# Mutating a nanobody against PqqD

The starting design is a 126-residue nanobody that sits, mainly through CDR3, on the helices and adjoining loops of PqqD, the pyrroloquinoline quinone biosynthesis peptide chaperone, here from an unclassified Gemmatimonadota bacterium.

Target: MTSPAPDAATVRVAPKARLQWDEVRQRHVLLYPEGLVALNETGADILAMCDGTHTLAGIVTSLQQRYGVEGVQQDVTGFLEALAAKGLILFERG

Starting nanobody: EVQLLESGGGEVQPGGSLRLSCAASGFTIGSYVMSWYRQAPGKQREWVSTILGSGSTYYAESVKGRFTISRDNAKNTLYLQMSSLRAEDTAVYYCAAGDVNEYDFGFLAEEDYDYWGQGTLVTVKP

This is the structural model for those sequences.
């Protein structure tokens, strides 16, 4: 039994939102018209890959390599889905 | 005031076991991301293991299968059960806690942790 294949969908930050470095907070933020989401370092690393060129599986692989960790797919998926429910992340068919 | 206090370190023979404890005060650990890090003499501090608020656990490859992270929310205490210890495991072990919000990714980089303990020394004899 294999896990569902990553689809051709890529992940990107929605057009209304911008990933930015906030000099006052000294951290990355995801800025949108109604407010902002302050990001920890790992959340910022994930969102930096959400540029329309990476699939979810690719993002998971990259994060696991960077931090020397395995098995984070469910937690990465949950993070991105919470942002998608807020309209800040899009899953796009290639 | 927030404190994390590690205990349970000591000397052990190769192949032996130890259980480290990290008692938290000033906050409730249940919703925090909790981790163990270690630092051997002359080396950079390295990640060992993480437990998320959800209960998900993660381990560095070097300790997988030998170490088990757990917590007891009623005692507000984090644990690291170490077995099959090797000389390479000799280090000062640190407990760390990071607060997360609804939209954070739960696995934290070292820089994301808010609170650190003072460390407890584990020595595995040659």
């Amino acid at each position: 039994m294999t896990s569902p294949a990553p689809d051709a969908a890529t992940v990107r930050v929605a057009p209304k939102a911008r990933l930015q470095w906030d000099e006052v907070r000294q951290r990355h933020v995801l800025l949108y018209p109604e407010g902002l989401v302050a990001l920890n370092e790992t959340g910022a690393d994930i969102l930096a890959m959400c540029d329309g060129t990476h699939t979810l599986a690719g993002i998971v692989t990259s994060l696991q390599q960077r931090y020397g960790v395995e098995g984070v797919q469910q937690d990465v998926t949950g993070f991105l889905e919470a942002l998608a429910a807020k309209g800040l992340i899009l899953f796009e068919r290639g | 005031e927030v404190q994390l206090l590690e205990s349970g370190g000591g000397e052990v023979q190769p192949g032996g076991s130890l259980r480290l404890s990290c008692a938290a005060s000033g906050f409730t650990i249940g919703s925090y991301v909790m981790s163990w890090y270690r630092q051997a003499p002359g080396k950079q501090r390295e990640w060992v293991s993480t437990i998320l608020g959800s209960g998900s656990t993660y381990y560095a490859e070097s300790v997988k299968g030998r170490f088990t992270i757990s917590r007891d929310n009623a005692k507000n205490t984090l644990y690291l059960q170490m077995s099959s210890l090797r000389a390479e495991d000799t280090a000062v072990y640190y407990c760390a806690a990071g607060d997360v919000n609804e939209y954070d990714f739960g696995f934290l980089a070292e820089e994301d942790y808010d609170y650190w303990g003072q460390g407890t020394l584990v020595t595995v004899k040659p």

Every structure and binding outcome here comes from computation rather than experiment. Numbering is sequential along each chain, not by an antibody scheme.

In CDR3, Phe105 rests among target Thr42, Ile46, Leu63, Asp75, Val76 and Phe79, while Phe107 lies against target Tyr67 and Val69. Their backbones hydrogen-bond to target Asn40 and Thr42, respectively. The binder's Tyr58 (CDR2) and Trp47 (framework) also meet target Val69.

All mutations are in the nanobody, and each design is compared with its parent, the best design so far.

## G53T

Gly53, in CDR2, has no steady target contact. Threonine is predicted to be neutral, and the parent stays. It makes no steady contact either, which probably explains the tolerance.

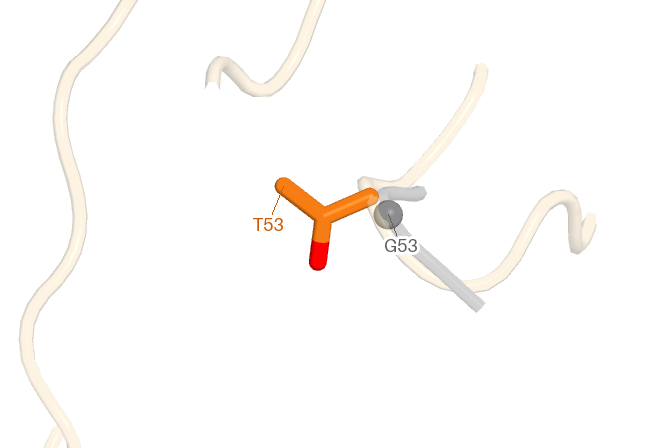
G53T, with the old residue gray and the new orange; target residues, blue in close-ups, are too distant to appear. Dashes in these pictures mark polar contacts in a single prediction; the discussion ignores those that don't recur across predictions.

## Y58F and E111R

Tyr58 touches target Val69 and Val72 and hydrogen-bonds to target Asp75, while CDR3's Glu111 sits near the like-charged target Glu41. The predicted effect is negative. Arg111 gains a salt bridge to that glutamate, but Phe58 lacks the hydroxyl, and Phe105's backbone bond to target Asn40 disappears. The lost bonds may outweigh the bridge.

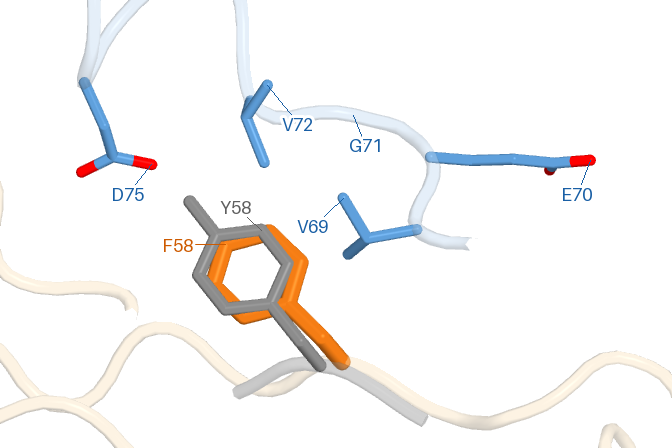
Y58F beside target Val69, Val72 and Asp75.

## G30S, D104G and A109G

Gly30, in CDR1, has no steady contact. In CDR3, Asp104 touches target Asn40, and Ala109 meets target Glu41 and Tyr67. The combination is predicted to be strongly deleterious, with no reliable placement on the target. The new glycines may remove packing and loosen the loop.

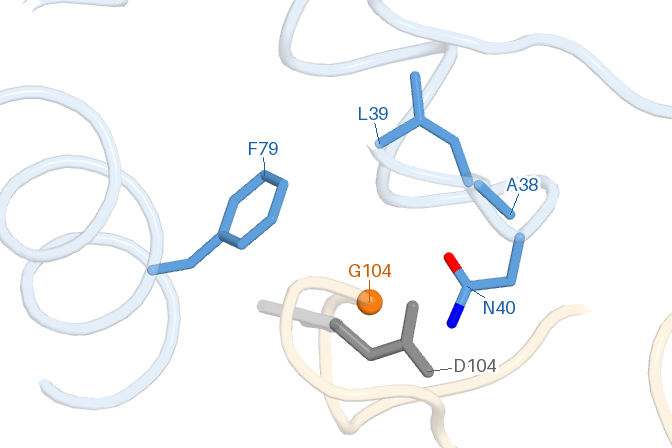
D104G near target Ala38, Leu39 and Asn40.

## G30S, G53T and D99R

Gly30, Gly53 and CDR3's Asp99 all lack steady target contacts. Together the mutations are predicted to be helpful, and this becomes the parent. The replacements make no steady contacts either, so the interface does not explain the gain.

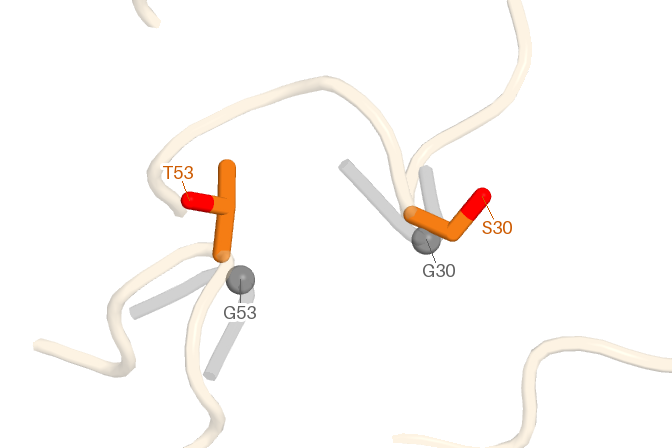
G30S and G53T, with no target residue near enough to draw.

## F107Y and A109L

Phe107 lies against target Tyr67 and Val69, and Ala109 touches the same tyrosine. Here the predicted effect is strongly negative. No dependable complex emerges, perhaps because enlarging both residues crowds that patch.

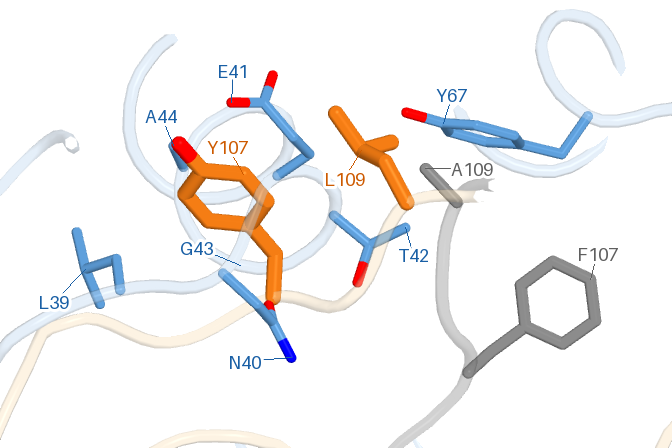
F107Y and A109L laid onto the parent's pose, near target Glu41, Thr42 and Tyr67.

## Y58I and D112L

Tyr58 lies along target Val69 to Val72 and bonds to target Asp75. CDR3's Asp112 touches target Asn40 and Glu41, hydrogen-bonding to the latter's backbone. The pair is predicted to be very harmful, leaving the binder's placement uncertain. Neither aliphatic side chain can hydrogen-bond, a plausible cause.

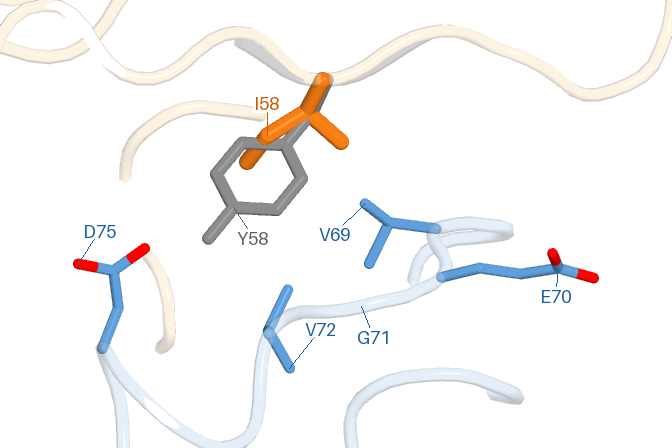
Y58I laid onto the parent's pose, beside target Val69, Val72 and Asp75.

## E111S

Glu111 presses against target Glu41, acid against acid. Serine is predicted to be beneficial and is carried forward. Ser111 hydrogen-bonds to that glutamate, so the gain likely comes from trading repulsion for a small, neutral partner.

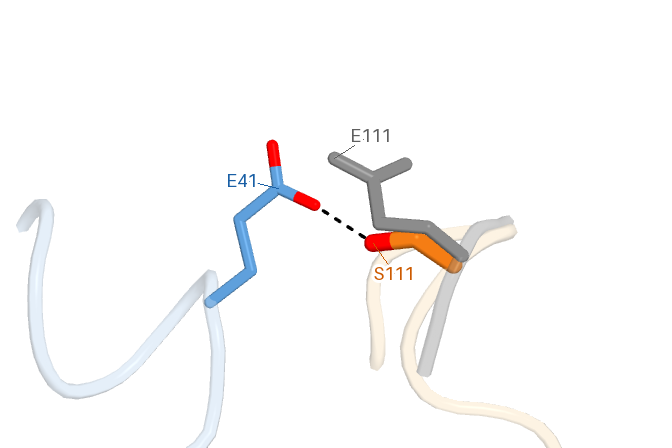
E111S beside target Glu41.

## S54N, Y58R and D104R

CDR2's Ser54 grazes target Asp75, Tyr58 bonds to it while covering target Val69, Gly71 and Val72, and Asp104 bonds to target Asn40's backbone. These mutations are predicted to be strongly deleterious. Arg58 forms a salt bridge with target Asp75 and bonds to target Gly71's backbone, but the ring's packing is gone. Asn54 loses contact, and Arg104 only brushes target Asn40 and Phe79. Charge pairing apparently cannot repay those losses.

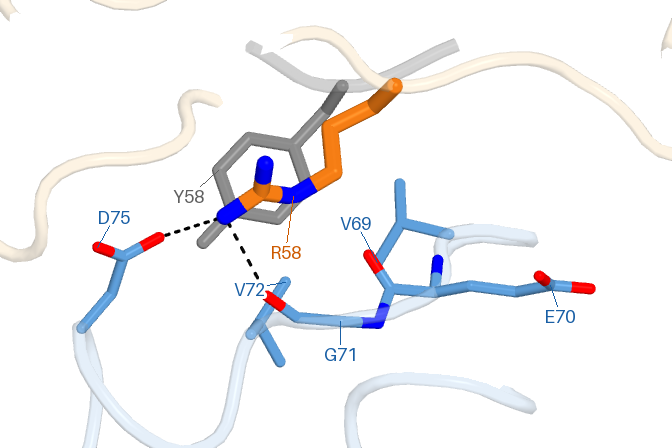
Y58R near target Val69, Gly71 and Asp75.

## S56A, Y58R and F105Y

CDR2's Ser56 brushes target Asp75, Tyr58 bonds to it, and Phe105 occupies the mostly hydrophobic pocket alongside. The predicted effect is sharply negative, with no convincing docked arrangement. Losing one ring and burying a hydroxyl on the other could both contribute.

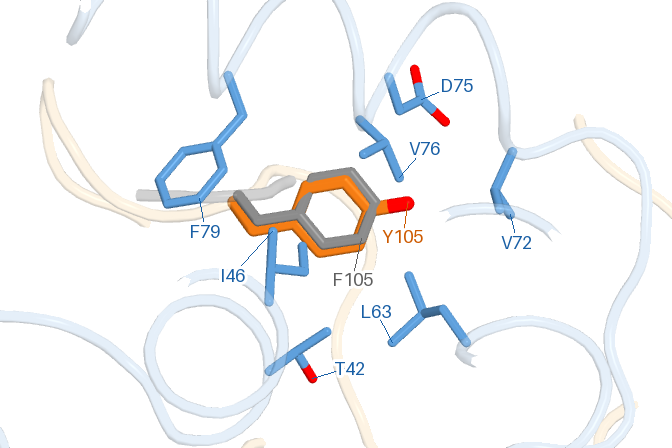
F105Y with target Ile46, Leu63, Val76 and Phe79.

## R99W and Y103D

Arg99 has no steady contact, while CDR3's Tyr103 touches target Val37, Lys86 and Leu88. For this pair the predicted effect is positive, making it the new parent. Asp103 still meets target Val37 and forms a salt bridge with target Lys86. Nearby, binder Asn101 gains a hydrogen bond to target Ala38's backbone, and binder Asp104 gains packing on target Leu39 and a bond to target Asn40. Charge complementarity is a likely reason, although Trp99, without steady contact, could help indirectly.

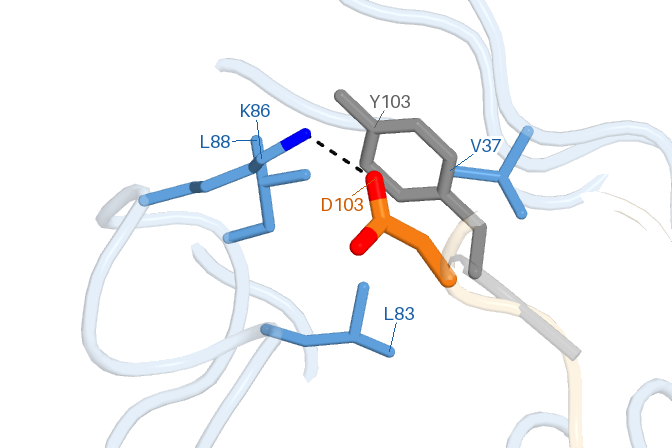
Y103D beside target Val37, Lys86 and Leu88.

## D112Y

Asp112 touches target Asn40 and bonds to target Glu41's backbone, despite that glutamate's like charge. Tyrosine is predicted to be very harmful, and the binder finds no reliable position. The compact backbone-bonding side chain probably matters more than relieving repulsion.

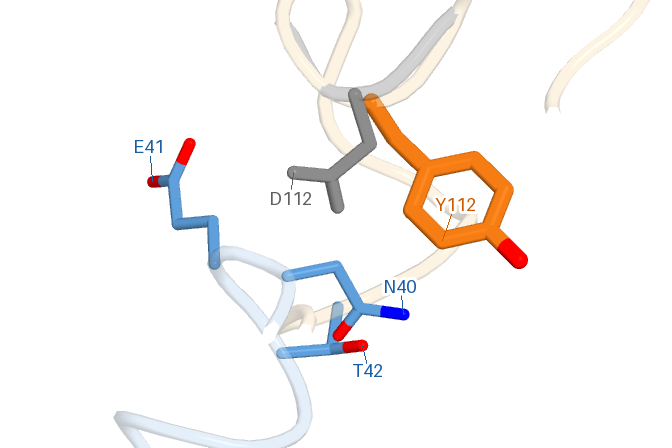
D112Y laid onto the parent's pose, near target Asn40, Glu41 and Thr42.

## F105R, F107D and D112K

Phe105 fills its pocket, Phe107 covers target Tyr67 and Val69, and Asp112 holds target Glu41's backbone. Replacing them is predicted to be severely deleterious. The modelled complex is unreliable, plausibly because charges now face hydrophobic surfaces and a hydrogen-bond acceptor is gone.

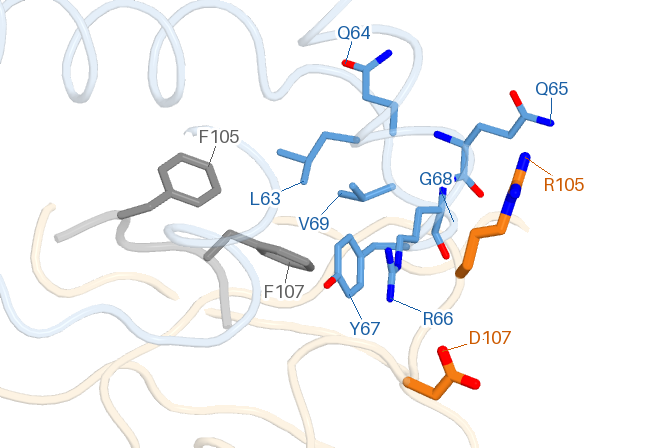
F105R and F107D laid onto the parent's pose, near target Leu63, Tyr67 and Val69.

## L108N

Leu108, in CDR3, rests against target Asn40. Asparagine has a strongly negative predicted effect, with no trustworthy pose to inspect. Since the side chains are similar in size, leucine's nonpolar character may support the contact or the loop's shape.

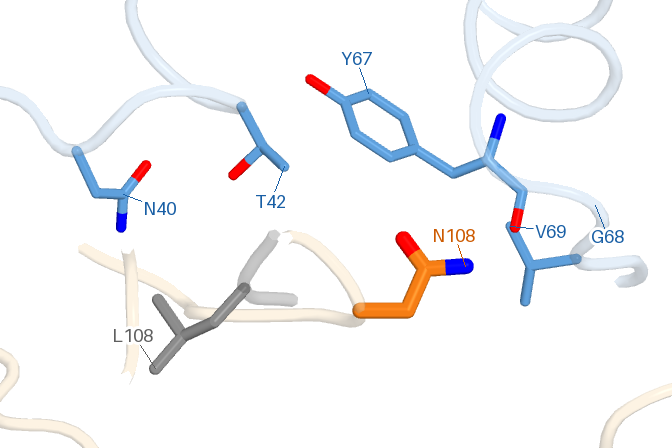
L108N laid onto the parent's pose, near target Asn40, Thr42 and Tyr67.

## D104M

Asp104 touches target Leu39 and hydrogen-bonds to both backbone and side chain of target Asn40. The mutation is predicted to be harmful. Met104 touches target Ala38 instead, and binder Asn101 loses its bond there. Nonpolar packing seems a poor substitute for this polar network.

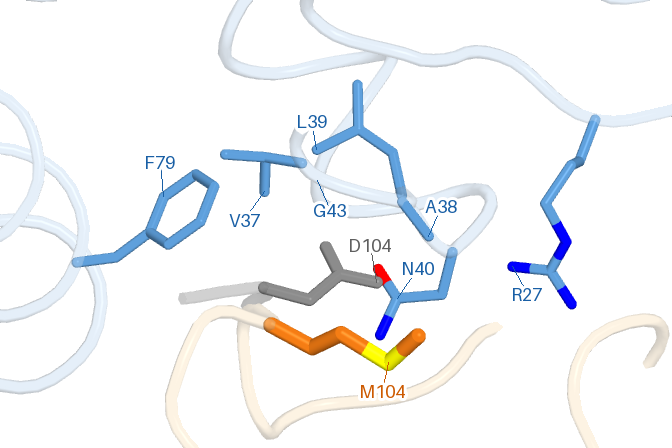
D104M beside target Ala38, Leu39 and Asn40.

## A109L

Ala109 sits against target Glu41 and Tyr67. Leucine alone is predicted to be strongly deleterious, leaving no dependable placement. Space is probably tight, and this mutation could account for the earlier result with F107Y.

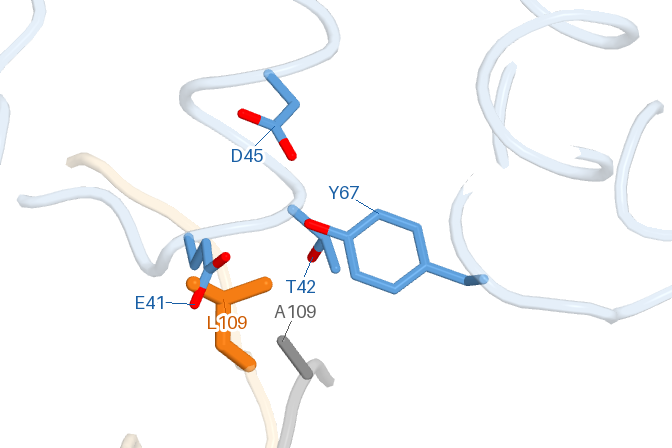
A109L laid onto the parent's pose, near target Glu41, Asp45 and Tyr67.

## F105Y and S111H

Phe105 sits in its pocket, and Ser111 hydrogen-bonds to target Glu41. The design's predicted effect is strongly negative. His111 keeps that bond, but the pose shifts and Tyr105 retains only target Phe79. The pocket likely disfavors a hydroxyl, though histidine's contribution is not isolated.

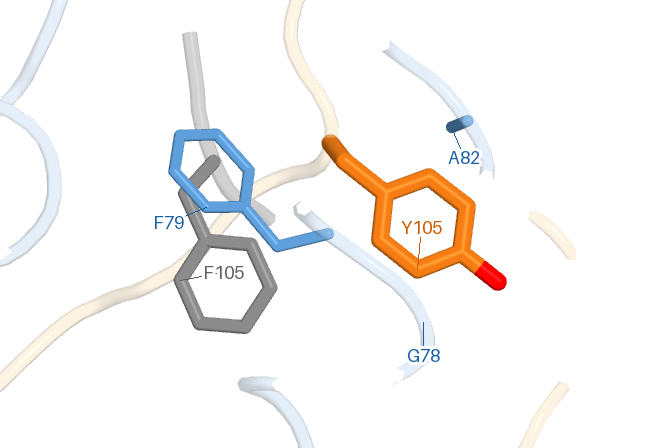
F105Y with the parent laid onto the new pose, near target Gly78, Phe79 and Ala82.

## V100T, F107Y and L108P

CDR3's Val100 has no steady contact, Phe107 covers target Tyr67 and Val69, and Leu108 meets target Asn40. Together these mutations are predicted to be very harmful, and no reliable complex results. Proline may distort the backbone beside the bond to target Thr42, but the other mutations could share responsibility.

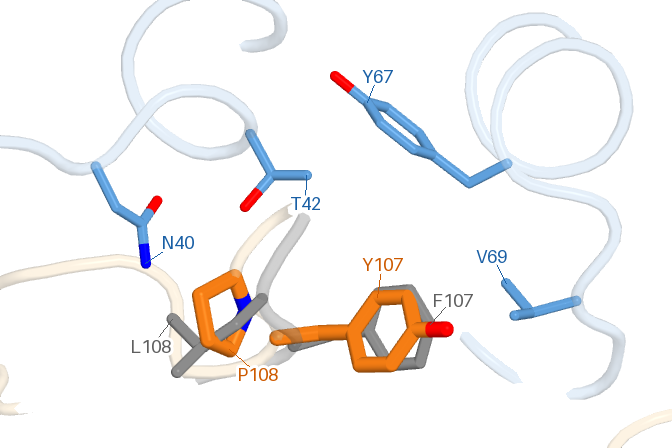
F107Y and L108P near target Asn40, Thr42, Tyr67 and Val69.

## What this target wants

The best design carries G30S, G53T, D99W, Y103D and E111S relative to the start. Their combined predicted effect is strongly positive, and the interface is modelled with confidence.

Final nanobody: EVQLLESGGGEVQPGGSLRLSCAASGFTISSYVMSWYRQAPGKQREWVSTILTSGSTYYAESVKGRFTISRDNAKNTLYLQMSSLRAEDTAVYYCAAGWVNEDDFGFLAESDYDYWGQGTLVTVKP

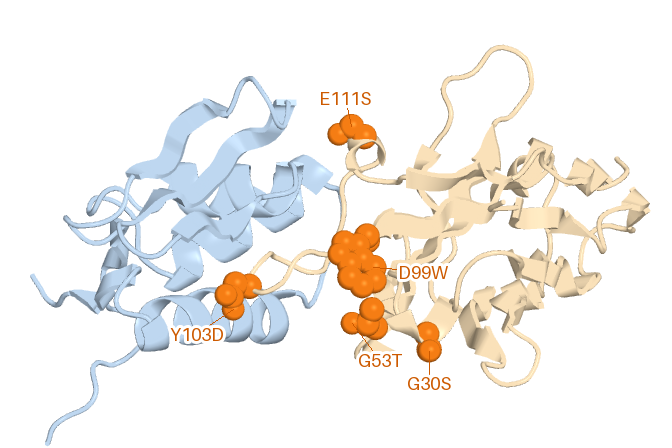
The final complex, with the target pale blue, the binder pale orange and side chains that differ from the start as orange spheres.

The predictions favor an aromatic core: binder Phe105 in the hydrophobic pocket, Phe107 against target Tyr67 and Val69, and binder Tyr58 combining packing with a bond to target Asp75. These positions change only alongside others, so their individual importance is inferred.

Single mutations give clearer evidence around that core. The predictions favor Asp104 and Asp112 for hydrogen bonds to target Asn40 and Glu41, with a nonpolar Leu108 and a small Ala109 in the binder's loop. They also favor a neutral Ser111 facing target Glu41 and, with Trp99 present, an acidic Asp103 facing target Lys86.

They disfavor polar or charged replacements for the core phenylalanines, extra bulk at binder position 109, and designs that gain a salt bridge while giving up existing packing or hydrogen bonds.